Designing a minibinder for a Chlamydiia N-acetyltransferase domain

The chemical problem at this site is to cover greasy and charged surface with the same small protein. The target, an N-acetyltransferase domain-containing protein from Chlamydiia, presents nonpolar side chains such as tryptophan, isoleucine and proline alongside acidic and basic ones. Burying the first kind releases ordered water, while burying the second is costly unless a polar partner replaces that water.

The target sequence is: MNMTISKASLDDWQTVQNLARFYVYDMARYCGFLPGWETPPNGLYTCDDLSSYFTDSDRYSFLIKVDHELAGFVLINKVGSIPEVDWNMGEFFVISKFQGKGVGRTAAEQIFMQFPGLWEVMQIPENKGAIAFWNKVIQRYTNGHFMHTQTLIPKPIAHIMEVLRFDSLLNFNHL

The starting binder, 63 residues in three helices, is: MPGLSDRERRREEERRLRKIMRQMNSPIVRMQYRYLLRQGMPIEELERIYREEYAARRRGRRR

Predicted complex (target, then binder):
Amino acid sequence: MNMTISKASLDDWQTVQNLARFYVYDMARYCGFLPGWETPPNGLYTCDDLSSYFTDSDRYSFLIKVDHELAGFVLINKVGSIPEVDWNMGEFFVISKFQGKGVGRTAAEQIFMQFPGLWEVMQIPENKGAIAFWNKVIQRYTNGHFMHTQTLIPKPIAHIMEVLRFDSLLNFNHL
Amino acid sequence: MPGLSDRERRREEERRLRKIMRQMNSPIVRMQYRYLLRQGMPIEELERIYREEYAARRRGRRR
Repeated sequence: MNMTISKASLDDWQTVQNLARFYVYDMARYCGFLPGWETPPNGLYTCDDLSSYFTDSDRYSFLIKVDHELAGFVLINKVGSIPEVDWNMGEFFVISKFQGKGVGRTAAEQIFMQFPGLWEVMQIPENKGAIAFWNKVIQRYTNGHFMHTQTLIPKPIAHIMEVLRFDSLLNFNHL
Repeated sequence: MPGLSDRERRREEERRLRKIMRQMNSPIVRMQYRYLLRQGMPIEELERIYREEYAARRRGRRR
């Protein structure tokens, strides 16, 4: 199994937008009882407009492929819980066909290496799958050298996010 | 059966909501906005909350 991750272009926006419907579906497994996560009355899952990851200079988009087959995407921004954060994992998705095969871990590690600096990955506390995945990946990548904290998002409905923060440059020194 | 003005109002509210959501970095927050609109919060109030909350966070991103 040969995984590749490559910079997406504007031509890939619609592809990522289409695939993101299944990202929302997967998240609803854990988040589906939170306000706003009700099953669509017409049965059609959609994802909010992701075009800023293809047009804005402070946002970055990547395709994940396995043996040239589309497997997911990575969307990165620079807005963390504190102003010192260089990189934030905005949206991260591996389609279910390729889950549980190391694809997500490998893609995340390659992104962390490609974007050196202070990283944050935020997880919705209800999303137990994401929490388990990111804790394992980041524990492995940093050899335990990361901070686990929380941040409050106060509006429109107050909600706490789990936050993993680490410096990817320090971890390069340990590899 | 919904009237045309109600359908047109919902479409315009959805368009305005999509505009602000393009700049949001959290799926939970995006779904909260949709929930509140569906519960009857005016789109103007959601736009005001967005301007106050996320404009302030963007000002803090200096490097």

All structures and outcomes here come from computational prediction rather than measurement, and real binding may differ. Each candidate is made from, and compared with, the best design so far, called the template. Edits always refer to the binder.

We begin with R58N in helix 3, where the binder's arginine lies near the like charge of target R59. The variant is predicted to bind about as strongly as the template. The asparagine only grazes target V79 and G80, so the repulsion it removes probably costs little. The template is unchanged.

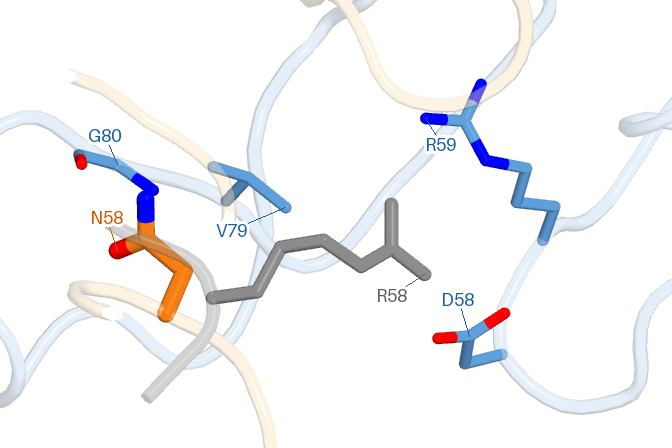
R58N near target D58, R59, V79 and G80, with the old side chain gray, the new one orange and target residues blue. Each close-up shows one of several predicted models, with close polar atoms joined by dashes; a bond that most other predictions lack is treated as absent in the text.

R58K replaces the same arginine, beside target R59, with another positive residue. The predicted affinity holds steady. The lysine finds no lasting partner, which suggests that this position contributes little in the present pose. R58 stays.

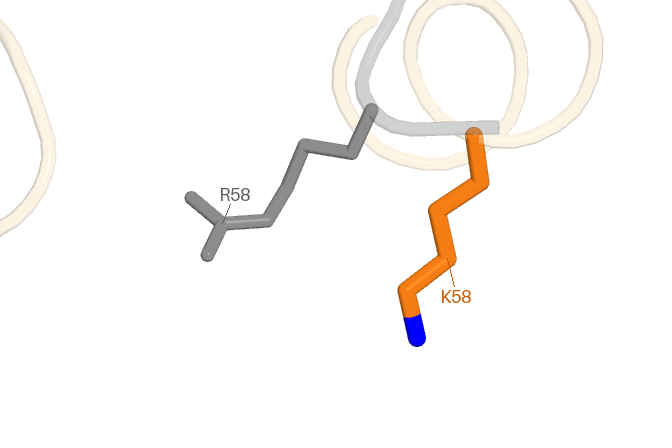
R58K, with the old binder laid onto the new pose and no target residue near enough to draw.

Q23K alters a helix 1 glutamine that makes a backbone hydrogen bond with target R59. This edit is an improvement for predicted binding. The lysine itself hardly meets R59, while binder I28 gains packing against target M161. A positive charge may suit the nearby target D56, but the contacts do not establish a cause. This candidate becomes the template.

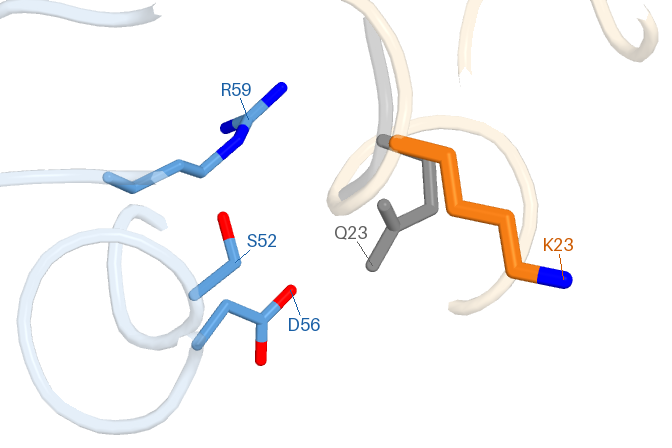
Q23K with target S52, D56 and R59.

The next candidate combines R18K, M31Q, R34E and L36S. In helix 1, binder R18 forms a salt bridge with target D49. In helix 2, M31 rests on target G36 and W37, R34 pairs with target D48, and L36 lies against target P156 and I157. The variant is predicted to bind far less strongly, and no reliable bound arrangement emerges. Making two nonpolar residues polar while reversing a paired charge plausibly undermines helix 2, though no single edit can be blamed. None is kept.

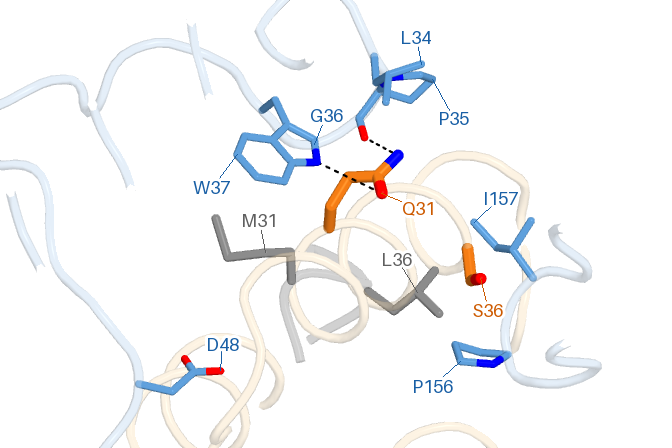
M31Q and L36S with target G36, W37, D48, P156 and I157.

I28L changes a helix 2 isoleucine that sits against target I124, H159 and M161. The predicted affinity improves. Leucine still packs against I124 and H159 but leaves M161, so added contact is not the explanation. Leucine branches farther from the backbone and is more at home in a helix, which may be its advantage. L28 enters the template.

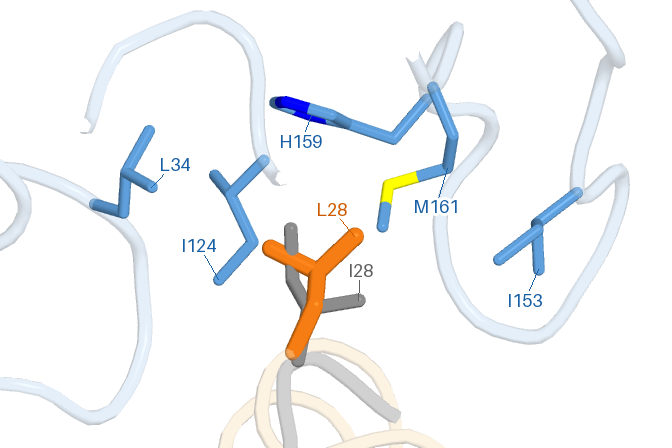
I28L with target L34, I124, I153, H159 and M161.

R58Y puts an aromatic ring in place of an arginine that now has no stable contact with the target. It is a neutral change for predicted binding. The tyrosine finds no partner either, consistent with the earlier indifference of this position. The template stands.

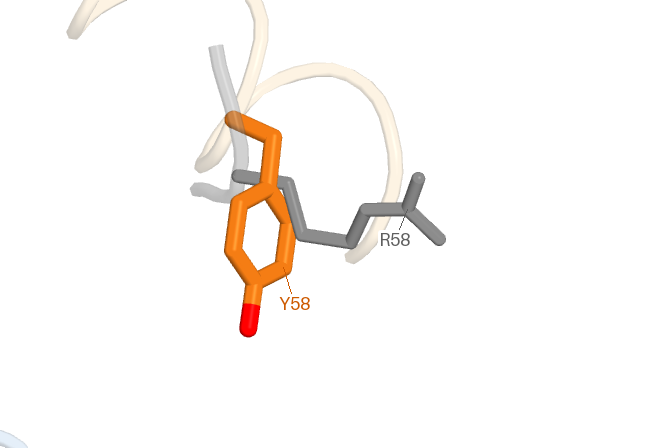
R58Y, with no target residue within drawing range.

Now consider M24D, L28T, M31H and R62Y together. Binder M24, in the loop after helix 1, brushes target R59, and R62 in the tail is unengaged. Binder L28 touches target I124 and H159, while M31 covers target V24, G36 and W37. Predicted binding is much weaker than the template's. The new aspartate has no partner, and the tyrosine reaches target P154. The threonine loses I124, and the histidine loses V24, although it hydrogen-bonds to the backbone of G36. Polar groups at 28 and 31 probably suit this greasy patch poorly, but their effects cannot be separated from the rest. The edits are dropped.

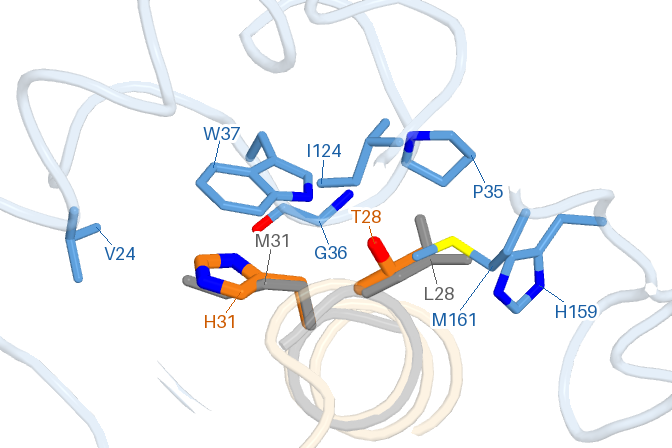
M31H and L28T with target V24, G36, W37, I124, H159 and M161.

R61L replaces a tail arginine that leans on target P83. The computed affinity is essentially unchanged. Leucine makes no persistent contact, so the arginine's packing seems dispensable. The template keeps R61.

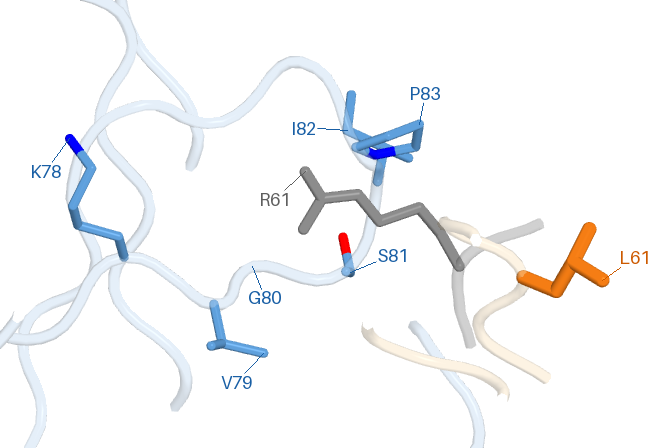
R61L beside the target segment from K78 to P83.

Another candidate carries P27L, M31F, R58Y and R61K. Binder P27, near the start of helix 2, touches target M27, and binder M31 covers target V24, G36 and W37. Binder R58 is free, and R61 rests on target P83. Together these edits are an improvement for predicted binding.

The new leucine packs against target Y23, C47 and E91 and makes a backbone hydrogen bond with E91, plausibly using the amide hydrogen that proline lacks. The phenylalanine lies against target V24, W37 and C47. Binder Y58 now hydrogen-bonds to target R59 and packs on V79, while binder K61 donates hydrogen bonds to the target backbone at K78, P83 and V85. Fuller nonpolar burial is a likely contributor, but the credit belongs to the set, and R58Y alone was neutral. All four edits enter the template.

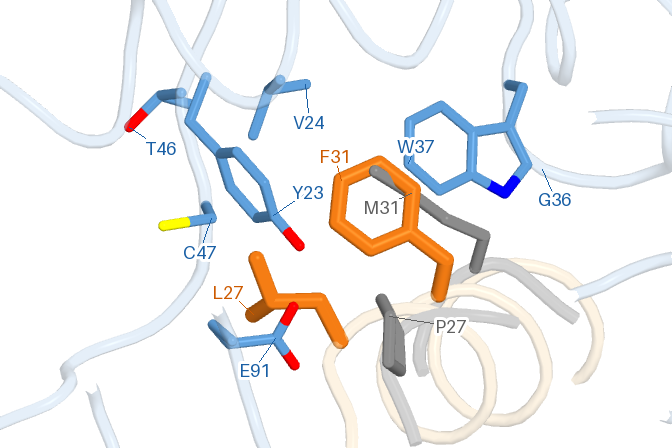
M31F and P27L with target Y23, V24, G36, W37, C47 and E91.

Y33R replaces a helix 2 tyrosine that packs against target P156. The variant is predicted to bind far more weakly, and its placement on the target becomes too uncertain to read contacts from. Aromatic rings stack well on proline, and a flexible, charged arginine is probably a poor substitute. The ring may also support the binder's own fold. Y33 stays.

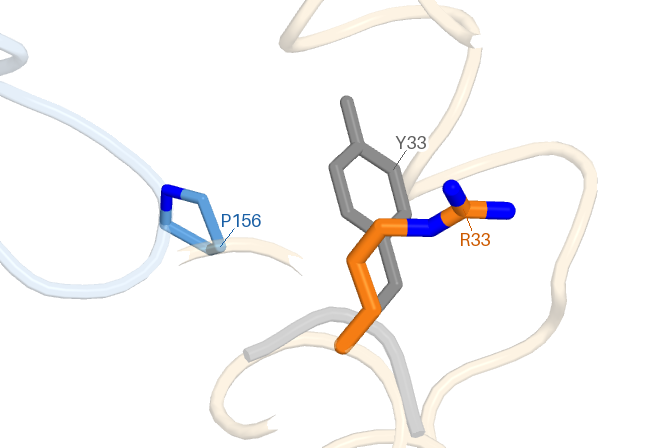
Y33R with target P156.

Next come R34E, Y35W, E53A and R62H. Binder R34 pairs with target D48, and Y35 lies on target P35, G36 and I157. Binder E53, in helix 3, touches target K155, while R62 has no partner. The predicted affinity declines. The tryptophan preserves the packing and adds a hydrogen bond to target E38, the alanine nearly loses K155, and the histidine is unengaged. The new glutamate faces the like charge of D48, a plausible cost, though one not tested alone. The template is retained.

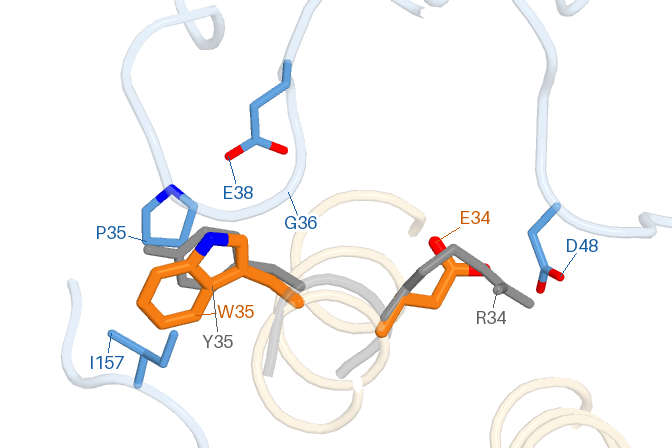
Y35W and R34E with target P35, G36, E38, D48 and I157.

F31I changes the binder ring that contacts target V24, W37 and C47. The edit is a setback for predicted binding. Isoleucine touches target G36 and W37 but misses V24 and C47. Being nonpolar is apparently not enough here, and the reach and flat face of phenylalanine seem to matter. F31 remains.

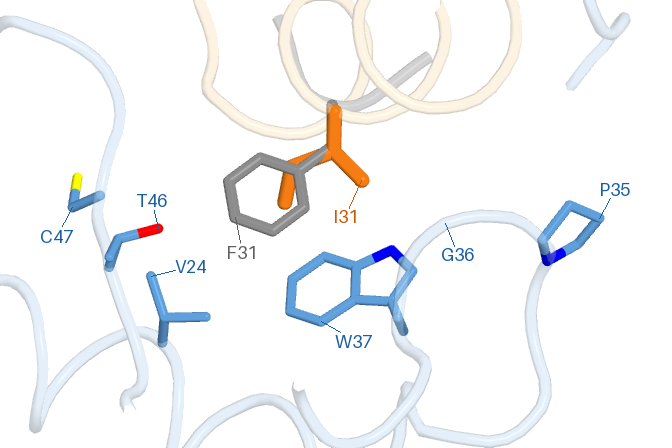
F31I with target V24, G36, W37 and C47.

R18A, L27E, L28F and Y58F are made together. Binder R18 now has no steady partner. Binder L27 packs against target Y23, C47 and E91, L28 against target W37, I124 and M161, and Y58 engages target R59 and V79. The variant is expected to bind less strongly than the template. The alanine stays free, and the glutamate loses Y23 and sits near the negative target D48, despite hydrogen-bonding to its backbone. Binder F28 adds target L34 and H159, while F58, lacking a hydroxyl, loses R59 and moves toward target M122 and I153. The misplaced charge may outweigh the extra packing, but the causes are entangled. Nothing is carried forward.

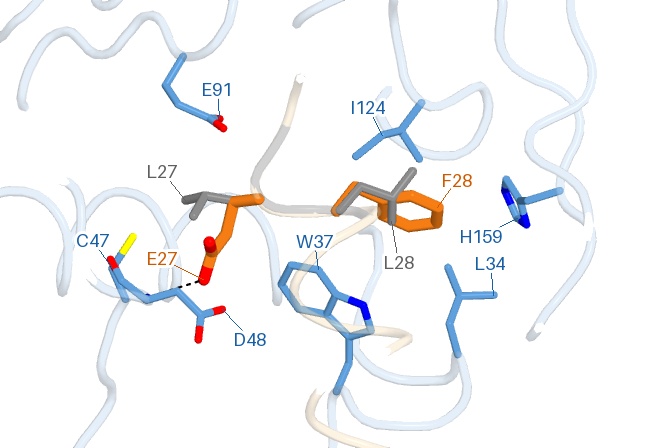
L27E and L28F with target L34, W37, C47, D48, E91, I124 and H159.

L36F enlarges the helix 2 leucine lying on target P156 and I157. The computed affinity declines. Phenylalanine touches the same residues, so local contacts do not explain the result. Its bulk may shift the binder, since binder R22 loses its hydrogen bond to target S51. L36 is kept.

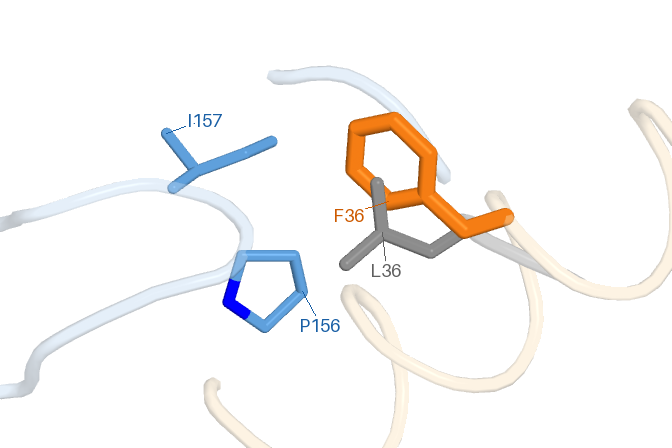
L36F with target P156 and I157.

R22K alters a helix 1 arginine that hydrogen-bonds to target S51 and T55, pairs with D56, and makes backbone hydrogen bonds with S52 and R59. This is a setback for predicted binding. Lysine keeps the link to S52 and pairs with target D49, but loses the others. Arginine's broad guanidinium group can serve several partners at once, which probably matters more here than charge alone. R22 stays.

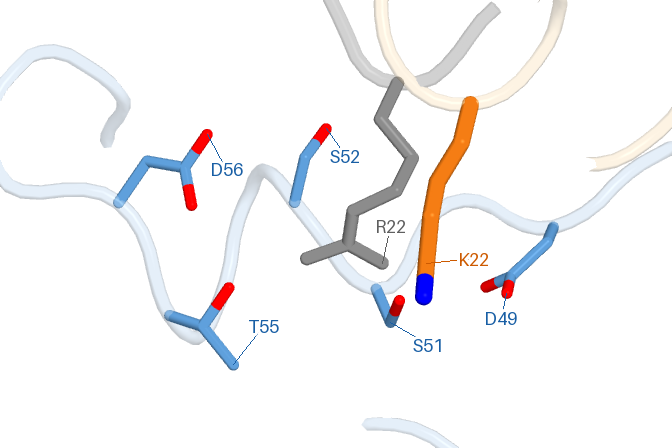
R22K with target D49, S51, S52, T55 and D56.

Consider also F31L, R38Y, E53Q and Y58E. Binder F31 covers target V24, W37 and C47, and R38 in helix 2 pairs with target E38. Binder E53 touches target K155, and Y58 engages target R59 and V79. The variant is predicted to bind much less strongly. The leucine retains only W37, and the new tyrosine and glutamate find no partners, although the glutamine keeps K155 and hydrogen-bonds to its backbone. Thinner packing at 31 echoes F31I, and the lost polar contacts may add to the cost. The template is unchanged.

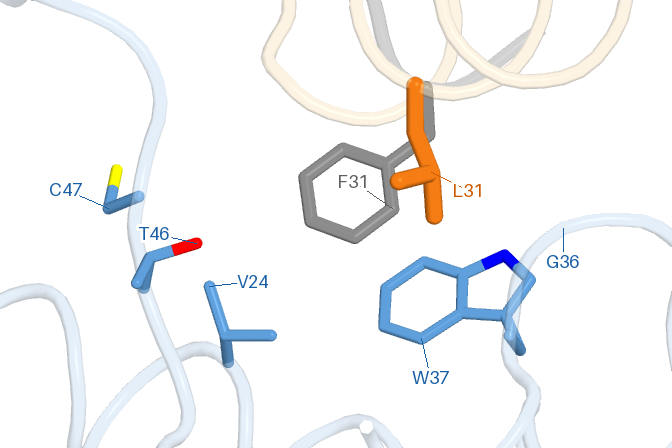
F31L with target V24, G36, W37, T46 and C47.

The best design overall therefore carries Q23K, P27L, I28L, M31F, R58Y and R61K. It is predicted to bind far better than the start, with a confidently modelled interface.

Its sequence is: MPGLSDRERRREEERRLRKIMRKMNSLLVRFQYRYLLRQGMPIEELERIYREEYAARYRGKRR

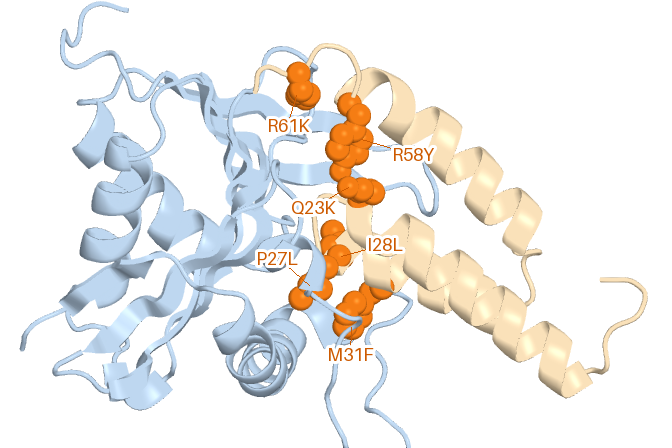
The whole final complex, with the target pale blue, the binder pale orange and side chains that differ from the start as orange spheres.

For this target, the predictions favor a nonpolar face on binder helix 2, shaped to fit. They prefer leucine to isoleucine at 28, near target I124, and phenylalanine to isoleucine at 31, across target V24, W37 and C47. Against target P156 they favor tyrosine at 33 and leucine at 36. Leucine at 27 suits target Y23 and C47, though it is supported only as part of a combination.

Around that face, the predictions favor arginine at binder position 22, serving target S51, T55 and D56, and lysine at 23, which also pairs with D56 in the final model. Binder R34 and R38 complement target D48 and E38, but neither is tested alone. Positions 58 and 61 tolerate the single edits tried, although Y58 and K61 make polar contacts in the final design. The changes to avoid are arginine at 33, lysine at 22, extra bulk at 36 and a shorter reach at 31. With less certainty, since the evidence comes from grouped edits, the predictions also disfavor polar residues on the nonpolar face and acidic ones near target D48.